# Designing a nanobody against a glutaredoxin-like domain

The target is a glutaredoxin-like domain (DUF836) from Corynebacterium kutscheri. The site combines a largely hydrophobic strand, a neighbouring helix rich in charged side chains, and a small acidic patch. All structures and binding effects here are computed predictions, so experiments could tell a different story.

Target sequence: MQHIVELMVRETCGSCKRIAEQIRPVIKQYNAIFIIRDVDLDPALSSEFGDRVPVIVVDGEEFACWEVDNNELAQALL

Starting nanobody: QVQLQESGGGLVQAGGSLRLSCAASGTGLRIEEMGWYRQAPGKEREFVAAIESDGITTYADSVKGRFTISRDNAKNTVYLQMNSLKPEDTAVYYCAVIATPGGSPVLRSYWGQGTQVTVSS

Structure prediction before any mutation:
């Protein structure tokens, strides 16, 4: 199954780049689709995620916010 | 604004080759990763290949040994050399880029419009 990982970010997010770089290797290891979305480009995303970025969403369901365990993410991408 | 321009798609017979190109442009654009995804009729979009700014490459198992990704950092352009093409490679191929625009510290994904690749038997 081809998994989709979305990372919700915004310009003012201090940790978003670190989280993106942390999870990118795991996502590539499992050949998942990675999409980094700027929540301020979509009012629905800004409303749902904007106060909690970075948010990691796997296959449409929120997986983690602020920090993420790469081993847990890997298990979700099996 | 970040813009991606794909080219090189078309119709080819099985066993043939195509080379896709995608040029990224934008003020102050710093590109961390460039890649290719594809979507066949009636299927979900899938990962094909990616290349990082330092040259590290990743390939989907279905294309290993047949496809080669490369990039020209001076032109902000990614290429996909597709050899030994099969009918199952028929899809719209999308360029995707992970980058920071305009000096932003935050990475974002950008997608092209797609280019059709059709492999006839």
């Amino acid at each position: 199954m081809q998994h989709i990982v979305e990372l919700m970010v915004r310009e003012t997010c201090g940790s978003c780049k670190r989280i993106a770089e942390q999870i990118r290797p795991v996502i590539k290891q499992y050949n998942a689709i990675f999409i980094i979305r700027d929540v301020d480009l979509d009012p629905a995303l800004s409303s749902e995620f904007g106060d909690r970025v970075p948010v990691i969403v796997v296959d449409g369901e929120e997986f983690a916010c602020w920090e993420v365990d790469n081993n847990e993410l890997a298990q979700a991408l099996l | 604004q970040v813009q991606l321009q794909e080219s090189g798609g078309g119709l080819v017979q099985a066993g043939g080759s195509l080379r896709l190109s995608c040029a990224a442009s934008g003020t102050g654009l710093r590109i961390e990763e460039m890649g290719w995804y594809r979507q066949a009729p009636g299927k979900e979009r899938e990962f094909v290949a990616a290349i990082e700014s330092d040259g590290i490459t990743t390939y989907a198992d279905s294309v290993k040994g047949r496809f080669t990704i490369s990039r020209d950092n001076a032109k902000n352009t990614v290429y996909l050399q597709m050899n030994s093409l099969k009918p199952e490679d028929t899809a719209v191929y999308y360029c995707a880029v992970i980058a920071t625009p305009g000096g932003s510290p935050v990475l974002r994904s950008y997608w092209g419009q797609g280019t059709q690749v059709t492999v006839s038997s």

Numbering runs sequentially along each chain and does not follow an antibody scheme. Each variant is built on, and compared with, the best design so far, which I call the baseline.

## The target strand and the binder's CDR1

The S109T variant is predicted to bind the target far worse. In the baseline, Ser109 of the binder's CDR3 lies against target Ile35 and Ile36, and hydrogen bonds to the Ile36 backbone through both its own backbone and its side chain. Threonine keeps the hydroxyl but adds a branching methyl group, which may not fit so close to the strand. The variant has no reliable bound structure in which to check that idea, and serine stays.

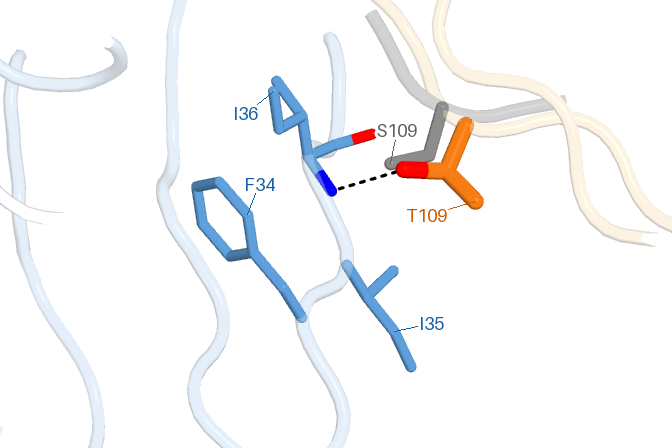
S109T beside target Phe34, Ile35 and Ile36, with the old side chain in gray, the new one in orange and target residues in blue. Each close-up shows one of several predicted models, with close polar atoms joined by dashes; the text goes by what most predictions agree on, which may be fewer bonds.

Under G28F, predicted binding to the target is far worse. Gly28 in the binder's CDR1 has no lasting contact with the target, and the phenylalanine version cannot be placed on the site with confidence. Contacts do not explain this result, and the substitution is set aside.

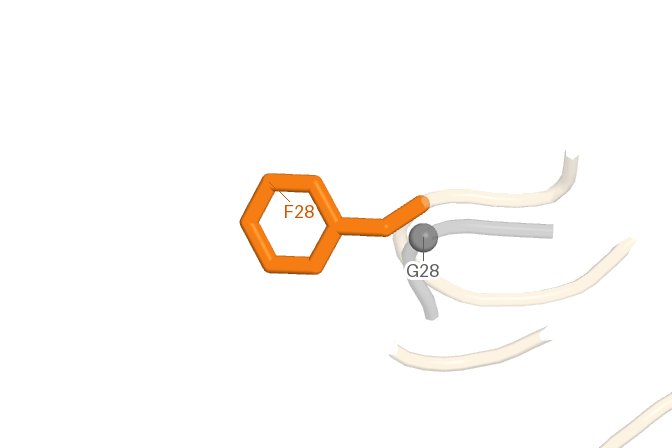
G28F, with no target residue near enough to be drawn.

The variant combining E33D and S109G shows much poorer predicted binding. Binder Glu33, in CDR1, forms salt bridges with target Arg24 and Lys28, and aspartate offers the same charge with less reach. Glycine at 109 removes the hydroxyl that bonds to the target strand. Either change could be responsible, and no dependable complex emerges, so the starting design remains the baseline.

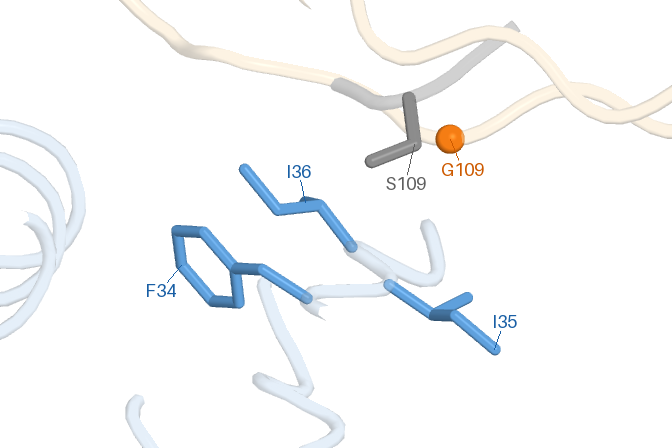
S109G beside target Phe34, Ile35 and Ile36.

For R30S, the computed binding outlook is likely positive. Arg30 in the binder's CDR1 puts a positive charge close to target Lys17, whereas Ser30 makes no persistent contact. The gain plausibly comes from relieving that repulsion, a reminder that a substitution can help without adding an interaction. R30S joins the baseline.

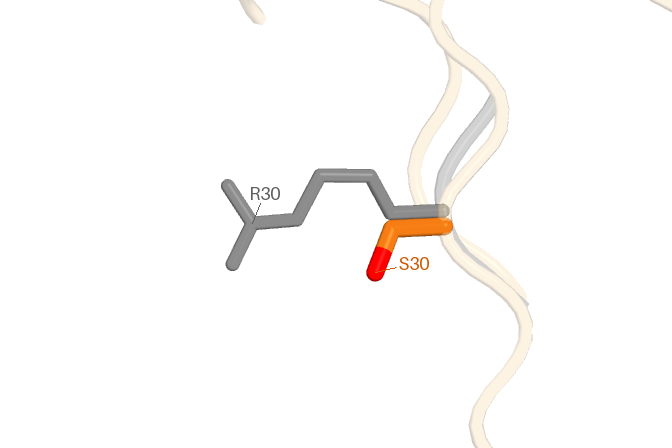
R30S, with no target residue close enough to appear.

## CDR3 at the acidic patch

Here R108H lowers predicted binding. Binder Arg108 forms salt bridges with target Glu11 and Asp38. Histidine, shorter and mostly neutral, still rests on Asp38 and hydrogen bonds to Glu11, but makes neither salt bridge.

The effect spreads along CDR3. Binder Pro105 gains contact with target Glu11, but binder Ile98 and Val106 come away from target Ile36 and Val9, respectively, and binder Ser109 loses its backbone pairing with the strand. Weaker charge pairing and a less well seated loop probably both contribute, and Arg108 is kept.

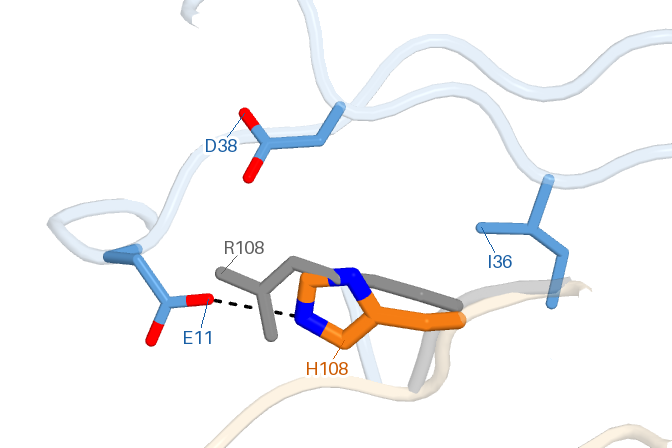
R108H among target Glu11, Ile36 and Asp38.

The S104W variant is expected to bind the target far worse. Binder Ser104 hydrogen bonds to target Glu11, and tryptophan replaces that small polar group with a bulky ring system. Crowding or a change in loop shape could follow, although the bound arrangement is too uncertain to say. The baseline keeps serine.

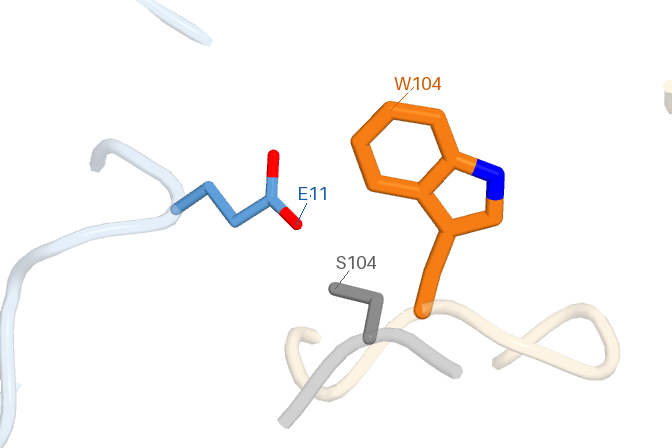
S104W next to target Glu11.

## The charged helix and the adjoining strand

Under T58S, modelled binding to the target is worse. Thr58 in the binder's CDR2 rests against target Lys28, while serine only grazes it. A lysine has a long hydrocarbon stem beneath its charge, and threonine's extra methyl group probably helps cover it. Thr58 stays.

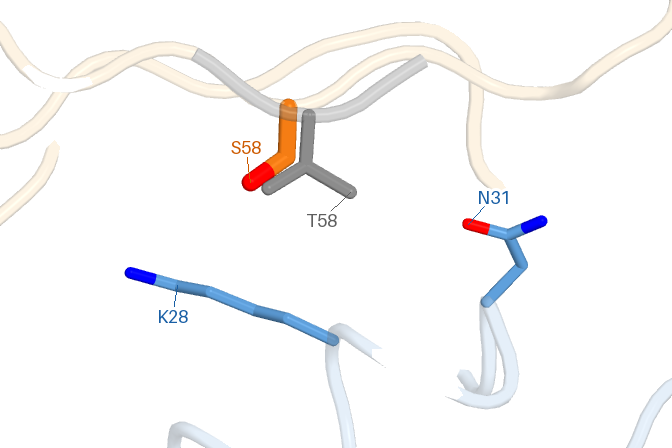
T58S near target Lys28 and Asn31.

The variant combining G28F and I98D shows better predicted binding. Binder Ile98, in CDR3, lies against target Phe34 and Ile36. Asp98 gives up Phe34, keeps Ile36, and settles against target Arg24 with a new salt bridge. Binder Phe28, like the glycine before it, has no steady partner on the target.

Elsewhere, binder Pro105, Val106 and Leu107 gain contacts with target Glu11, Asp38 and Ile36, respectively. Binder Glu52 loses its salt bridges to target Arg24 and Lys28, and binder Ser104 loses its hydrogen bond to Glu11. The new charge pair is a tempting explanation, especially as G28F alone fared badly in the starting design. However, I98D is not tested alone, so the credit belongs to the pair, and both enter the baseline.

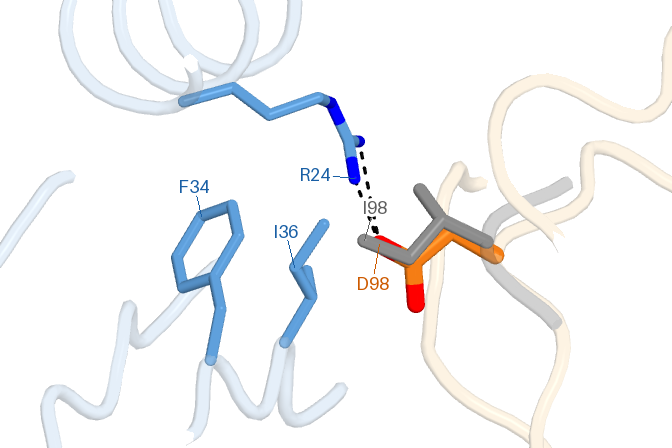
I98D among target Arg24, Phe34 and Ile36.

For D98Y, the computed binding outlook is likely negative, and by a wide margin. The binder's tyrosine still leans on target Arg24, and it trades contact with Ile36 for packing against Phe34 and a hydrogen bond to that residue's backbone. Being neutral, it cannot keep the salt bridge.

Binder Glu52 recovers both of its salt bridges and binder Thr100 bonds to target Lys17, but framework residues Glu46 and Phe47 lose their hold around target Gln2 and Asn31. The new contacts apparently do not make up for the lost charge pair and framework support. Asp98 is retained.

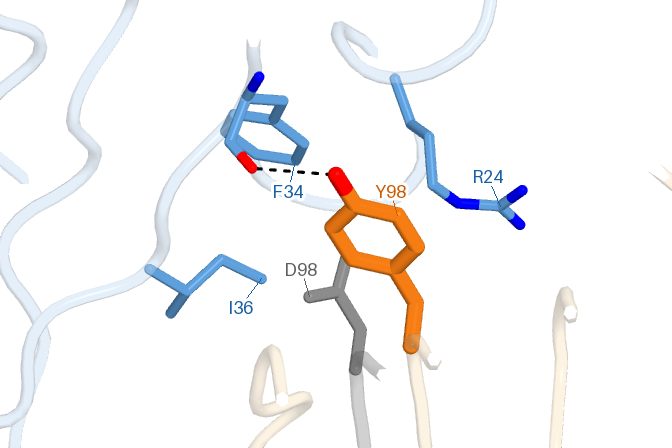
D98Y among target Arg24, Phe34 and Ile36.

Here E33V sharply lowers predicted binding. Binder Glu33 pairs with both Arg24 and Lys28 on the target helix and also lies along the lysine. Valine offers only nonpolar contact with Arg24. Binder Glu52 picks up a salt bridge to Lys28, but that seems a poor replacement for one acid serving two basic residues. Glu33 stays.

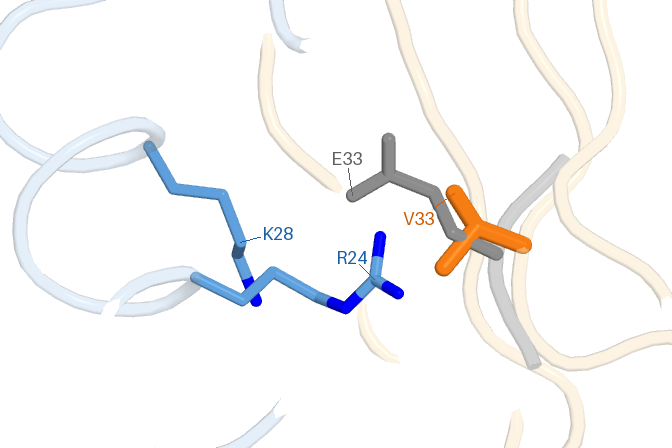
E33V facing target Arg24 and Lys28.

## The CDR loops across strand and helix

The variant with I56T and R108P is predicted to bind the target far worse. Ile56 in the binder's CDR2 has no regular target contact, while in this baseline binder Arg108 lies against target Ile36 and Leu41. Proline removes that long side chain and constrains the backbone right beside Ser109, which could disturb the strand pairing. With two substitutions and no trustworthy complex, the cause remains open, and neither is kept.

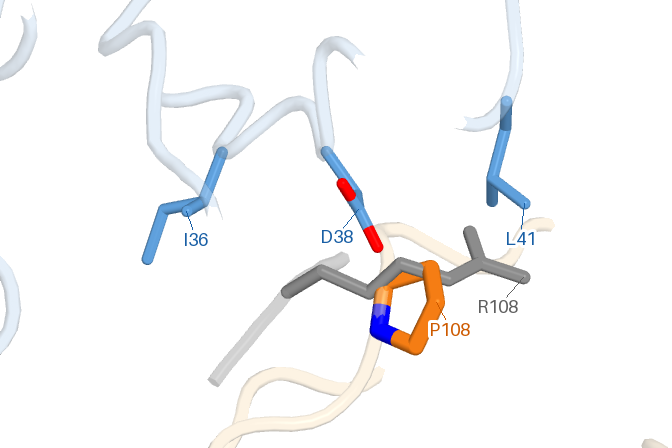
R108P laid onto the earlier design's pose, near target Ile36, Asp38 and Leu41.

Under S30D with E33I, predicted binding to the target is far worse. Binder Ser30 only brushes target Lys17, so an aspartate there could in principle attract the lysine. Isoleucine at binder position 33, however, cannot form salt bridges with target Arg24 and Lys28. The variant finds no convincing placement, which fits the result for E33V but says little about Asp30 itself. Both substitutions are dropped.

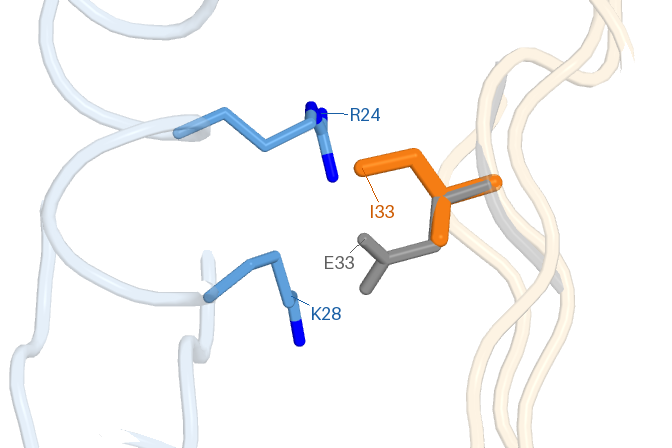
E33I laid onto the earlier design's pose, facing target Arg24 and Lys28.

The E52W variant shows much poorer modelled binding. Glu52 in the binder's CDR2 now makes only glancing contact with target Arg24 and Lys28, so lost contacts hardly explain the drop. Its charge may still complement the helix from a distance, or tryptophan may be too large for the space. No reliable structure settles the question, and Glu52 remains.

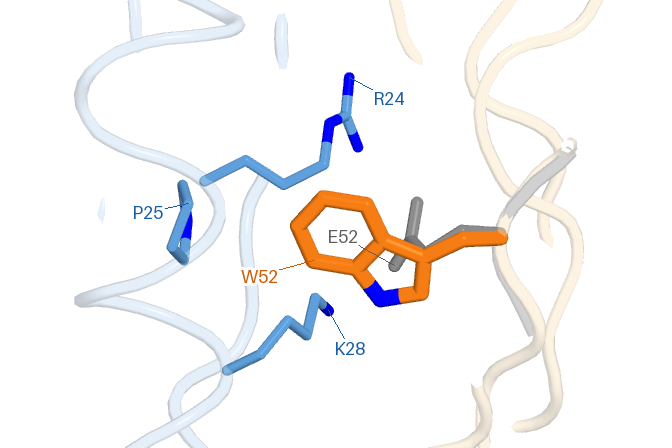
E52W laid onto the earlier design's pose, near target Arg24, Pro25 and Lys28.

For S30T with S109F, the computed binding outlook is likely to be strongly negative. Threonine is a modest change at binder position 30, which scarcely reaches target Lys17. Phenylalanine at binder position 109 removes the hydroxyl and puts a large ring where serine sits snugly against target Ile35 and Ile36. That looks the likelier cause, but the substitutions are not separated and the complex is uncertain. Neither is carried forward.

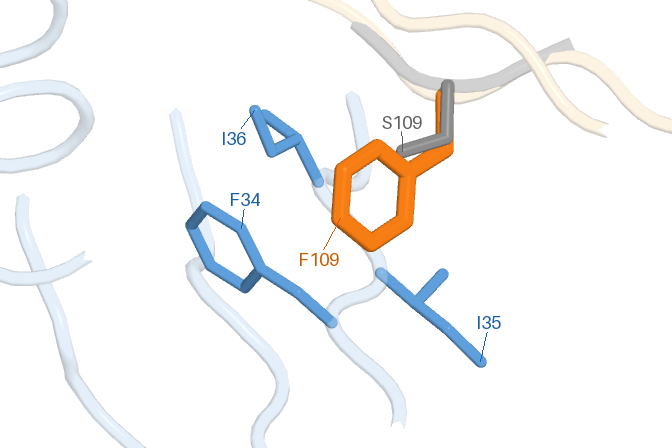
S109F laid onto the earlier design's pose, beside target Phe34, Ile35 and Ile36.

Here S109Q greatly lowers predicted binding. Glutamine can form hydrogen bonds, but its polar group sits much farther from the backbone than the hydroxyl with which binder Ser109 reaches target Ile36. Again no well-defined complex results. Taken with the threonine, glycine and phenylalanine variants, this suggests that the position needs a hydroxyl on a small, unbranched side chain. Serine stays.

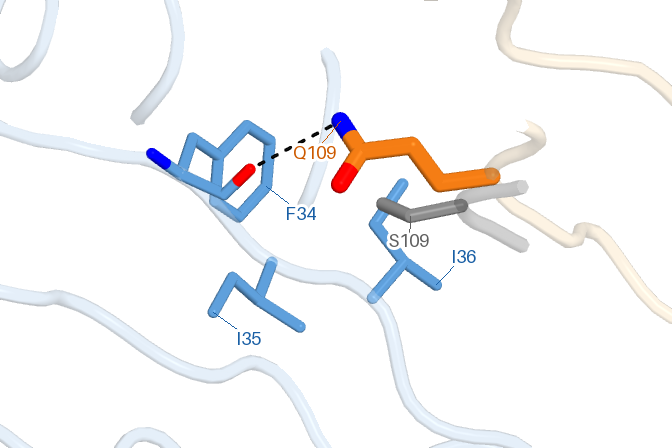
S109Q beside target Phe34, Ile35 and Ile36.

The variant with E32S and R108Q is expected to bind the target far worse. Glu32 in the binder's CDR1 sits near the like charge of target Glu21, but in this baseline it also forms a salt bridge with target Lys17. Serine removes both the repulsion and the attraction, and merely skims target Arg24.

Binder Gln108 has only faint contact with target Ile36, Asp38 and Leu41, and binder Asp98 loses its packing against target Arg24 and Ile36. The interface seems to loosen at both helix and strand, though the blame cannot be divided. Neither substitution is kept.

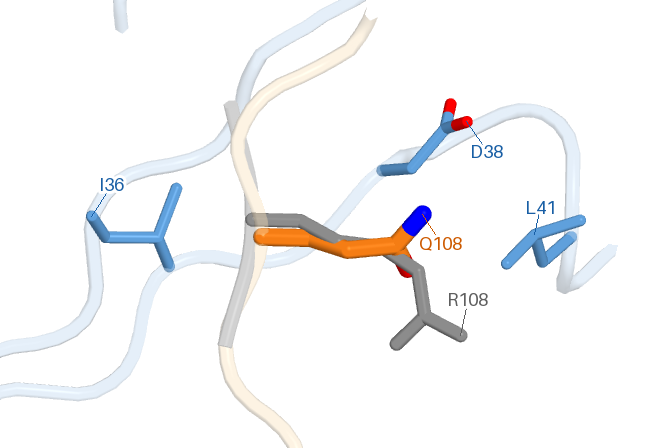
R108Q near target Ile36, Asp38 and Leu41.

## The whole interface

The best design carries G28F, R30S and I98D. It is predicted to bind far better than the starting nanobody, and its interface is modelled with confidence.

Final nanobody: QVQLQESGGGLVQAGGSLRLSCAASGTFLSIEEMGWYRQAPGKEREFVAAIESDGITTYADSVKGRFTISRDNAKNTVYLQMNSLKPEDTAVYYCAVDATPGGSPVLRSYWGQGTQVTVSS

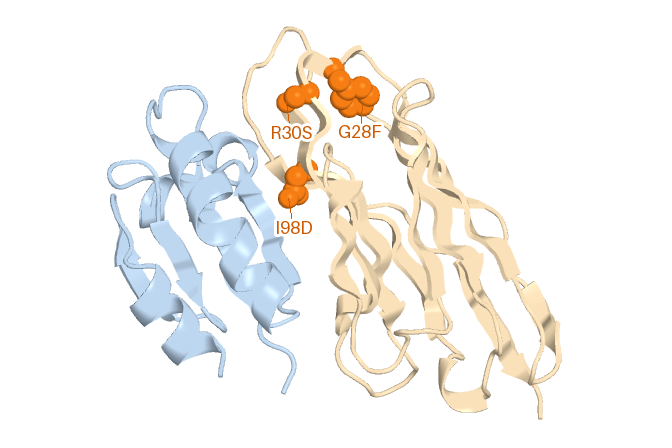
The final complex, with the target in pale blue, the binder in pale orange and the side chains that differ from the start as orange spheres.

Along the target helix, the predictions favor acidic binder side chains. Glu33 pairs with target Arg24 and Lys28, Asp98 with Arg24, and Glu32 with Lys17. They also favor threonine over serine at binder position 58, against Lys28, and a neutral serine over arginine at position 30, near Lys17.

Along the target strand, they favor a close fit. Binder Ser109 bonds to the backbone of target Ile36, binder Leu107 and the long Arg108 pack against the same residue, and the framework's Tyr37, Arg45 and Trp111 cover target Ile33. At the edges, binder Pro105 and Val106 meet the acidic patch, while binder Glu46 and Phe47 hold target Gln2. Binder Phe28 has no steady contact, and its contribution is unresolved.

The predictions argue against placing positive charge beside target Lys17, removing the acid at binder position 33, shortening binder Arg108 or replacing Ser109. They also disfavor the large aromatic side chains tried at binder positions 52, 98 and 104.